# Mutating a minibinder against D-ribose pyranase

The target was D-ribose pyranase from Actinobacillus pleuropneumoniae serotype 7: MKKTAVLNAQLSGVIASLGHTDGLTICDAGLPIPSEQQCVDLALTKGIPSFLSTLEVVLTELFVERILLAEEIKQANPTIEQQLLEMINKLAQTQGRQIEIEYVVHSEFKQRSNQAKAVVRTGECSPYANVILYSGVPF

The starting design was a 65-residue minibinder: REELIRELRWIRRMIVPTERKIRRAERHLARDPGNEFLWAYLRRLERGRRDLIRWYEEVAAELAS

Co-folded model of the target and the binder:
């Protein structure tokens, strides 16, 4: 039995491989993903896994220095935004380092996501439930 | 077949930076061996490396069959 929160071997490997400032996108089911981009497709069915449950698990294994969100989440999906920010604040406390929070319009978010090292696709169906996590180093 | 080859390439590209992070963490721990947070970080990296190698071996075996 594996001893860590991330049981998916592909996701575990992707997280371990992120260098300083590399981005990892966690996205809803609808975010466009270029065919050449590395994708860990976790979507099983509508809503499963959820965006927040996936994010929670990933954050247990990643040291994060910055996140990127689409501005549109503030109006279109404030409930997910609030819970996401609570998770980020909690991580900042447990990892002992502040996490920068940046917002950009969704068109720019998609452009930045295309530059991420990998994308984790969830089954999330609510709008703008996407985040780019930028890996930091704990030393 | 072509998908399996692409997957092997993807995995190889992930192993190198993981090993680099491990070496850097080990160097910092040599100078700060009581750092429990950094030991936990190293353990996560070593597990990730093992998972990548296992993933690689599984895909390589499938390609060879």
């Amino acid at each position: 039995m594996k001893k860590t929160a991330v049981l998916n071997a592909q996701l575990s490997g992707v997280i371990a491989s992120l260098g300083h400032t590399d981005g990892l996108t966690i996205c809803d089911a609808g975010l466009p993903i270029p065919s050449e981009q590395q994708c860990v497709d976790l979507a099983l069915t509508k809503g499963i896994p959820s965006f927040l449950s996936t994010l929670e698990v990933v954050l247990t294994e990643l040291f994060v220095e910055r996140i990127l969100l689409a501005e549109e989440i503030k109006q279109a999906n404030p409930t997910i935004e609030q819970q996401l920010l609570e998770m980020i604040n909690k991580l900042a406390q447990t990892q002992g380092r502040q996490i920068e929070i940046e917002y950009v319009v969704h068109s720019e978010f998609k452009q930045r996501s295309n530059q991420a090292k990998a994308v984790v696709r969830t089954g999330e169906c609510s709008p703008y439930a996407n985040v780019i996590l930028y890996s930091g180093v704990p030393f | 077949r072509e998908e399996l080859i692409r997957e092997l390439r993807w995995i190889r590209r992930m192993i190198v930076p993981t090993e680099r992070k491990i070496r850097r963490a080990e160097r910092h721990l040599a100078r700060d061996p009581g750092n429990e947070f950094l030991w936990a970080y190293l353990r996560r990296l070593e597990r990730g490396r093992r998972d990548l190698i296992r993933w690689y071996e599984e895909v390589a075996a499938e390609l060879a069959s």

The site on the target comprised a helical stretch from A9 to S17, E61 in another helix, and loop residues including T4, V6, L18, E36 to Q38, P138 and F139. The binder faced it with two helices. All structures here were predicted, and the binding outcomes were computed from them rather than measured.

Round 1. D51F replaced an aspartate in the binder's second helix that touched target A9 and hydrogen-bonded to S12. The substitution reduced predicted affinity and was dropped. The phenylalanine lay against target K2, A9 and S12 but could not hydrogen-bond, suggesting that bulk was a poor exchange for a polar partner.

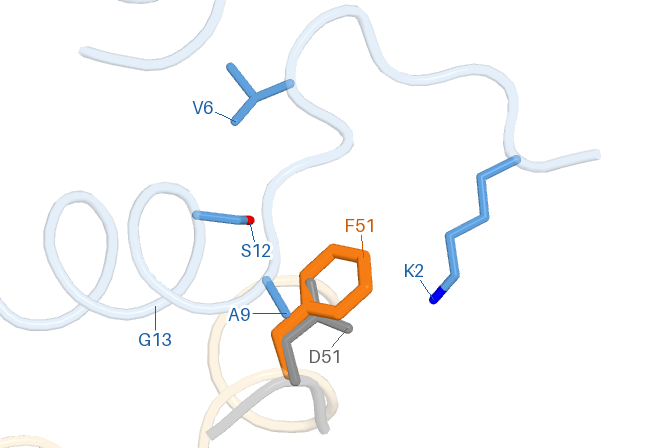
D51F near target K2, A9 and S12, with the old side chain gray, the new one orange and target residues blue. In every panel, a dashed line is a polar contact in that particular model; some don't hold up in repeat predictions, and the text doesn't count them.

Round 2. F37K changed a second-helix ring that rested on target F63 and P138. The prediction was a probable wash, and F37 stayed. The lysine hydrogen-bonded to the backbone of target T94, perhaps offsetting the lost packing.

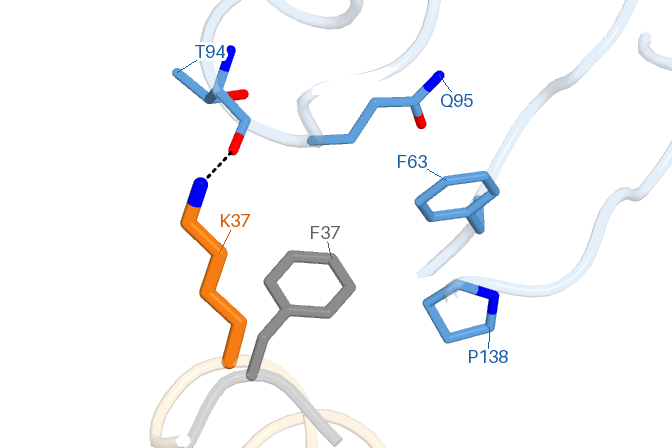
F37K near target F63, T94, Q95 and P138.

Round 3. F37L put leucine in place of the same ring beside target F63 and P138. Modelled engagement was likely preserved, and the mutation was not kept. Leucine only grazed target T94 and Q95, so the ring's packing had probably contributed little.

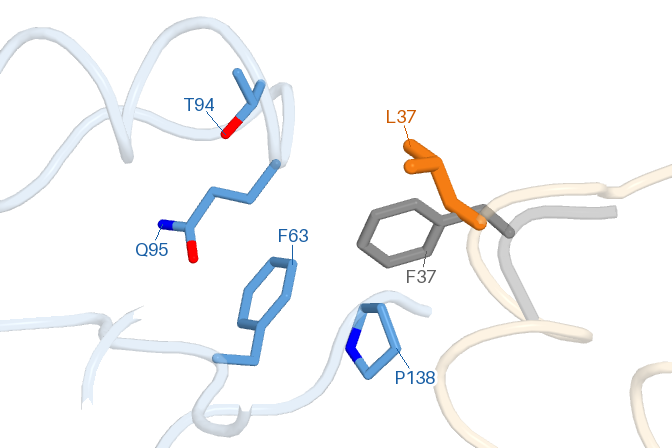
F37L near target F63, T94, Q95 and P138.

Round 4. W10Q+R24E+R54A altered two first-helix residues, W10 against target Q38 and R24 against target F139, plus second-helix R54, which had no lasting contact. Predicted engagement likely remained steady, and the set was left behind. Binder Q10 only brushed target E36 and Q38, E24 still met target F139, and D51 gained a salt bridge to target K2. Gains and losses may have cancelled.

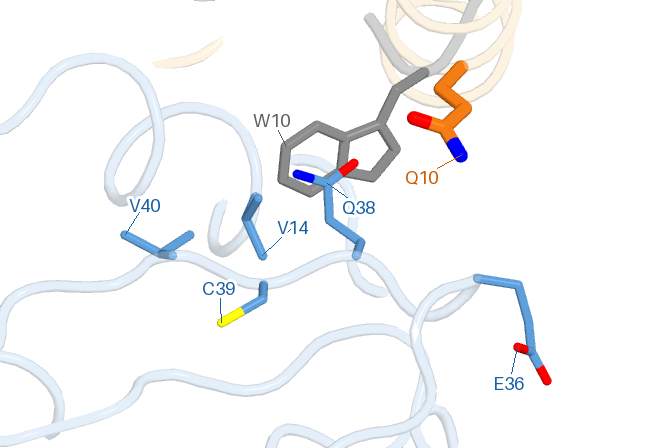
W10Q near target V14, E36 and Q38.

Round 5. D51Q gave the binder a longer, neutral side chain where aspartate had touched target A9 and hydrogen-bonded to S12. Computed affinity held steady, so D51 remained. Glutamine touched both residues without the hydrogen bond. That bond therefore seemed dispensable, and phenylalanine's problem was more likely its bulky ring.

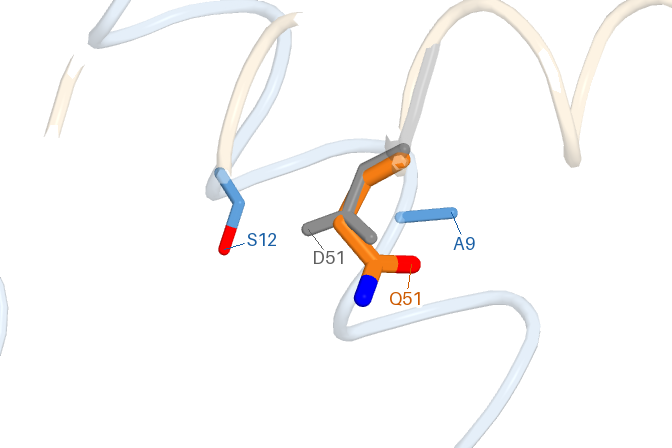
D51Q near target A9 and S12.

Round 6. H28M+Y41F+R44Y changed residues on both binder helices that touched target F139, P138 and E61, respectively. The variant was predicted to bind far less strongly than the best design so far and was discarded. It could not be placed reliably on the target. Removing a positive charge beside target E61 may have hurt, but no mutation could be singled out.

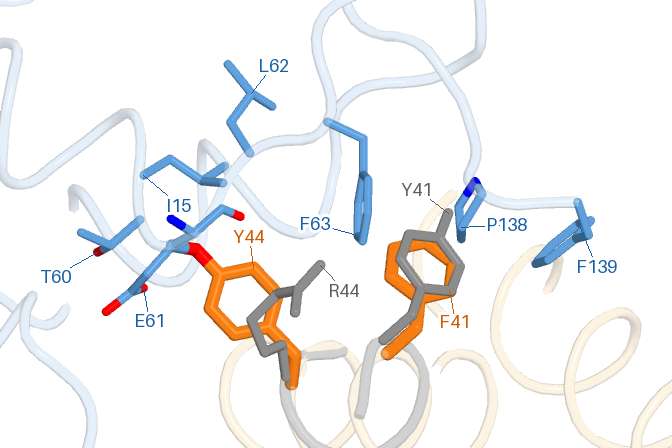
R44Y and Y41F near target E61, F63, P138 and F139.

Round 7. W10R replaced the first-helix tryptophan lying against target Q38. The substitution enhanced predicted affinity and was carried forward. Arginine hydrogen-bonded to target Q38, suggesting that a long, flexible donor suited this polar loop better than a large ring.

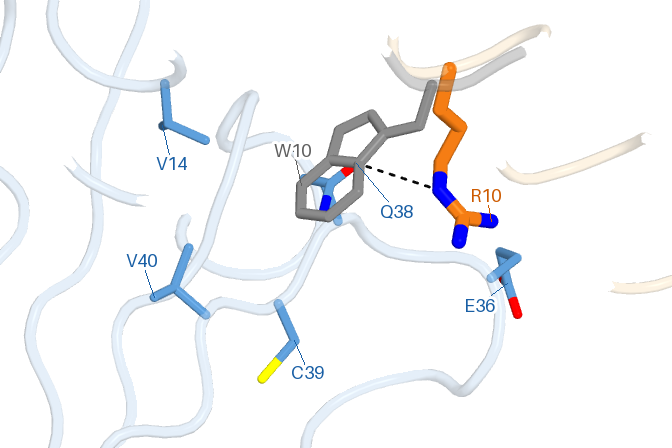
W10R near target V14, E36 and Q38.

Round 8. R24E+F37M+D51N altered the binder's contacts with target F139, with F63, Q95 and P138, and with A9 and S12, respectively. The prediction was a probable impairment, and the set was dropped. The new side chains kept much the same partners, while binder R10 traded its hydrogen bond to target Q38 for bonds to the E36 and Q37 backbone. These contacts did not clearly explain the decline.

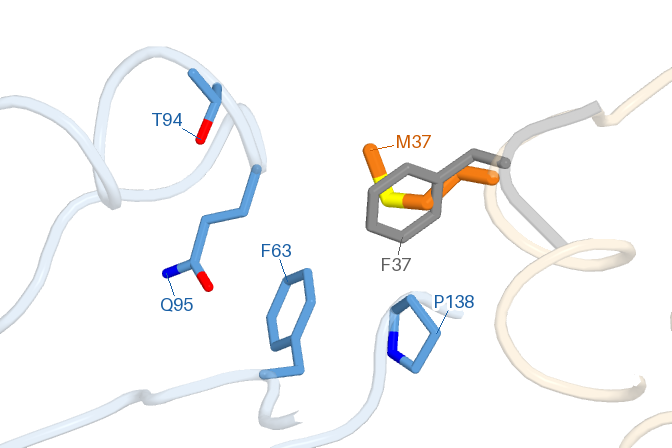
F37M near target F63, Q95 and P138.

Round 9. P17A+D51N+L63I changed a first-helix proline that grazed target S17, the aspartate beside target A9 and S12, and a second-helix leucine with no stable contact. Modelled engagement was likely enhanced, and all three were kept. Binder N51 retained the packing on target A9 and the hydrogen bond to S12, to which binder R47 now also bonded. A17 and I63 added no contacts. Replacing proline may have steadied the helix, though no mutation was tested alone.

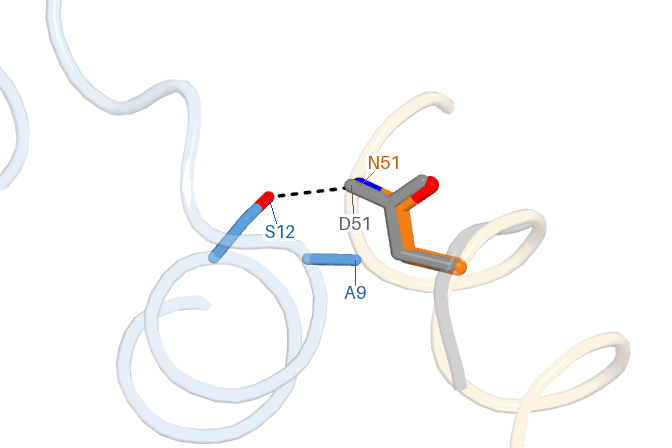
D51N near target A9 and S12.

Round 10. N51Y replaced the new asparagine, which touched target A9 and hydrogen-bonded to S12. Predicted engagement likely faded, so N51 stayed. Tyrosine touched both residues without that bond, and the hydrogen bonds from binder R10 to target Q38 and binder R47 to target V6 disappeared. As in round 1, an aromatic ring seemed too bulky here.

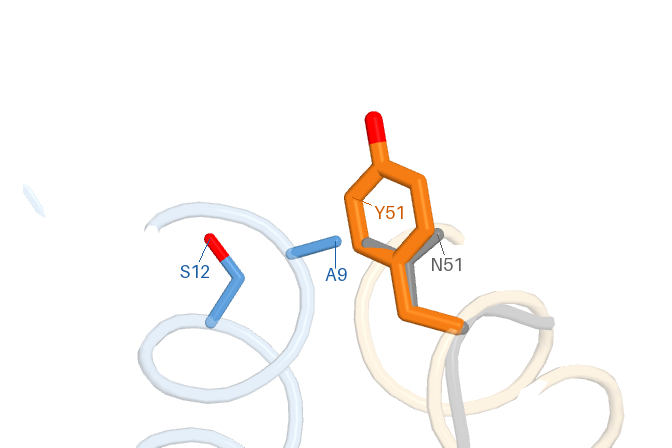
N51Y near target A9 and S12.

Round 11. T18Y enlarged a first-helix threonine that sat on target A16 and hydrogen-bonded to the S17 backbone. Computed affinity fell sharply, and the mutation was rejected. No trustworthy binding arrangement emerged. Threonine lay close against the target helix, where there was probably no room for tyrosine.

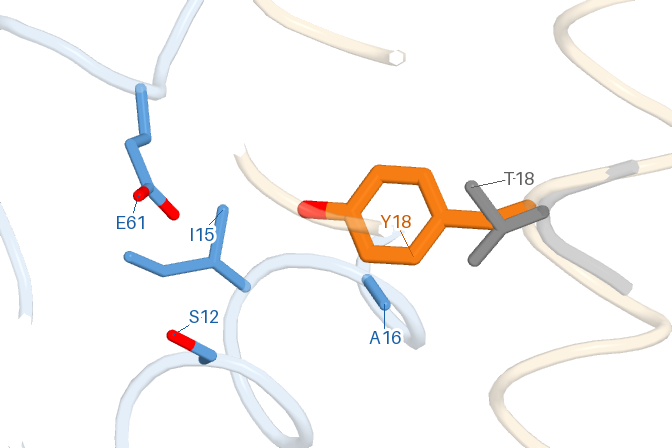
T18Y near target S12, I15, A16 and E61, with the old binder overlaid on the new pose.

Round 12. R44G removed the second-helix side chain resting on target E61. The variant was expected to bind less strongly than the best design so far and was dropped. Glycine made no lasting contact, and binder R10 and R47 lost their hydrogen bonds to target Q38 and V6. Both the lost positive charge and glycine's tendency to loosen helices could have contributed.

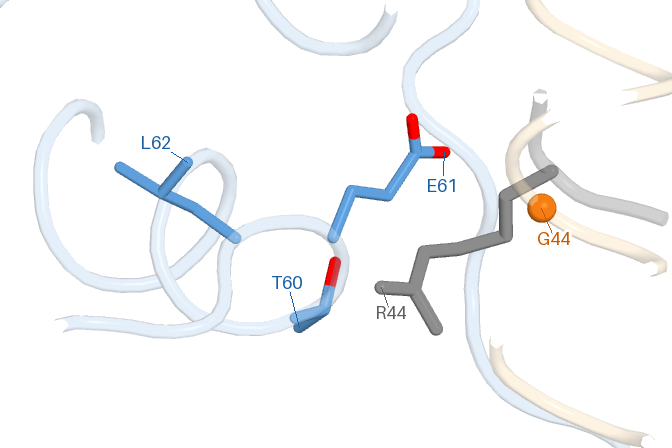
R44G near target T60, E61 and L62.

Round 13. E26R+N35S+E58D changed the binder's first helix, connecting loop and second helix, all at positions without stable target contact. The substitutions slightly enhanced predicted affinity and were carried forward. The new residues also stayed off the target. Binder Y41 gained contact with target F139, while binder F37 and L38 lost some packing, leaving the small gain without a clear explanation.

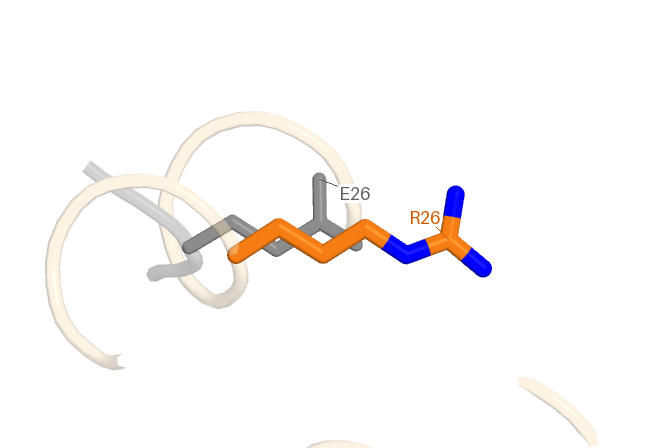
E26R, with no target residue close enough to draw.

Round 14. A40D+L45I+R47L altered the second helix. A40 had no lasting contact, L45 touched target A16, and R47 hydrogen-bonded to target S12 and the V6 backbone while forming a salt bridge with E61. The prediction was a probable wash, and the set was not adopted. Binder I45 still met target A16, while target K2 touched binder L47, grazed D40 and formed backbone hydrogen bonds with R43 and R44. These may have compensated for the lost arginine.

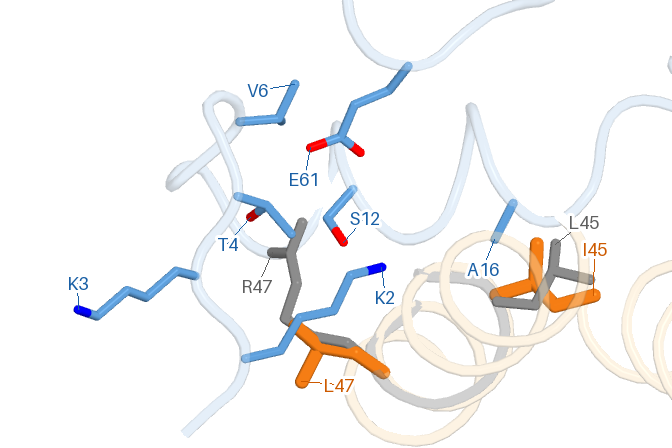
R47L and L45I near target K2, V6, S12, A16 and E61.

Round 15. R13D+R24E+I53V changed the arginine against target F139 and two helical binder residues without steady contacts. Modelled engagement was likely preserved, and the best design so far stood. Binder E24 still touched target F139, and the other two remained out of contact. As in round 4, charge at position 24 seemed to matter little.

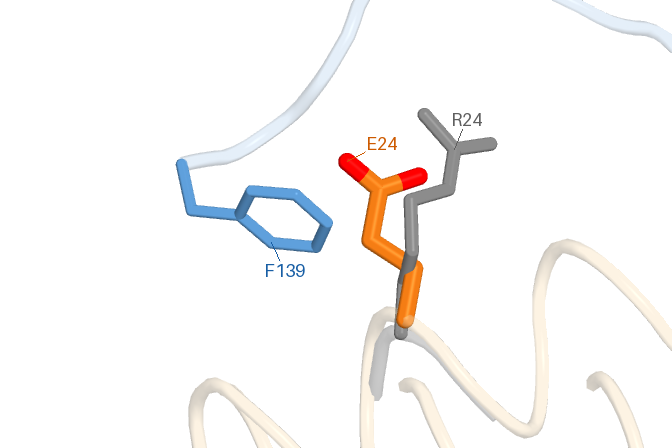
R24E near target F139.

Round 16. R10W restored the original tryptophan where arginine hydrogen-bonded to target Q38 and the E36 backbone. Predicted engagement likely faded, so R10 stayed. Tryptophan lay against target V14 and Q38 without either bond, and binder W55 lost contact with those same residues. Together with round 7, this pointed to the value of arginine's hydrogen bonds.

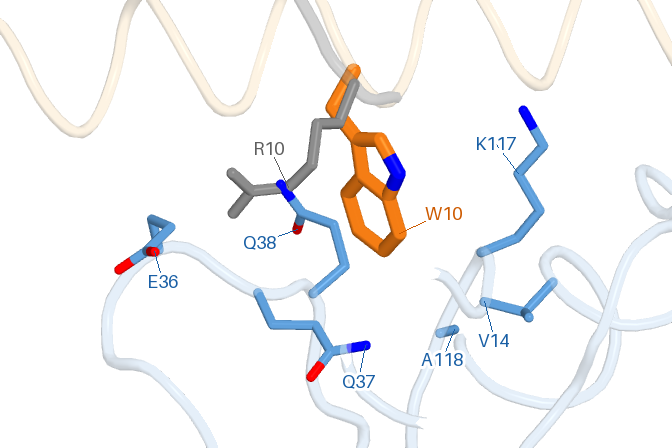
R10W near target V14, E36, Q37 and Q38.

Round 17. E7Y+T18S+L45Y changed a first-helix glutamate that brushed target Q38 and two residues resting on target A16, of which T18 also bonded to the target S17 backbone. Computed affinity fell steeply, and the set was discarded. Binder Y7 only skimmed target Q10 and Q38, and S18 lost the hydrogen bond. Binder Y45 met target I15 and A16 and bonded to the E61 backbone, but binder M14 and W55 came off target V14. The larger residue at 45 may have shifted the binder, though the mutations were not separated.

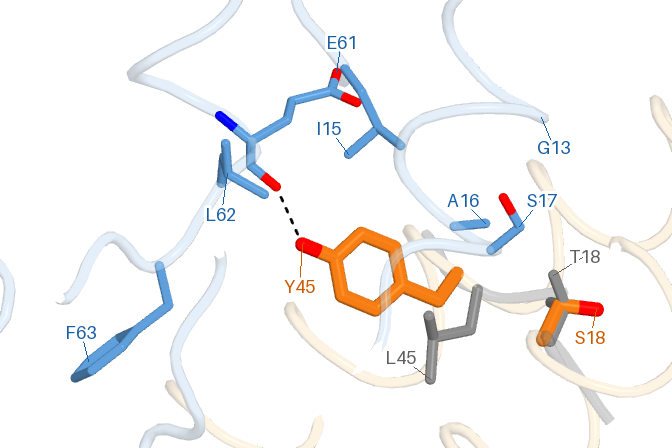
L45Y and T18S near target I15, A16, S17 and E61.

The best design overall came from round 13: REELIRELRRIRRMIVATERKIRRARRHLARDPGSEFLWAYLRRLERGRRNLIRWYEDVAAEIAS

It carried W10R+P17A+E26R+N35S+D51N+E58D+L63I and was predicted to bind far better than the start, with a confidently modelled interface.

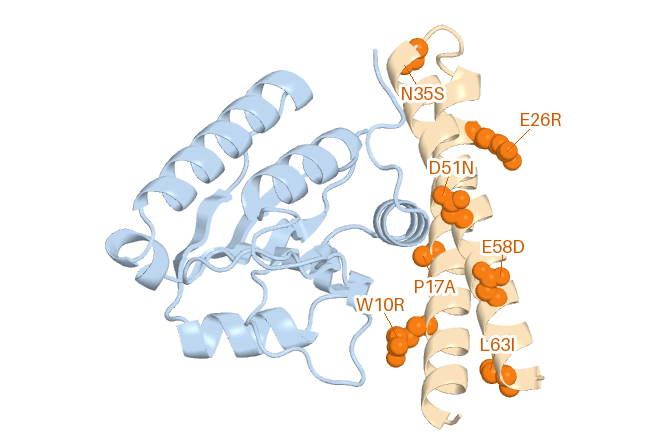
The final complex, with the target pale blue, the binder pale orange and side chains that differ from the start as orange spheres.

The predictions favored a close fit along the target helix: binder M14, L45, L52 and W55 supplied nonpolar packing, while T18 and K21 hydrogen-bonded to the backbone of target A16 to L18. Around this core, they favored arginine at binder position 10 for the target E36 to Q38 loop, a modest polar side chain at 51 beside target S12, and arginine over glycine at 44 beside target E61. Binder H28, L38 and Y41 covered the target's P138 and F139 end, while positions 24, 37 and 47 appeared more tolerant. The predictions disfavored aromatic rings at binder positions 10, 18 and 51. Tyrosine at 44 or 45 also warranted caution, although each appeared only alongside other mutations.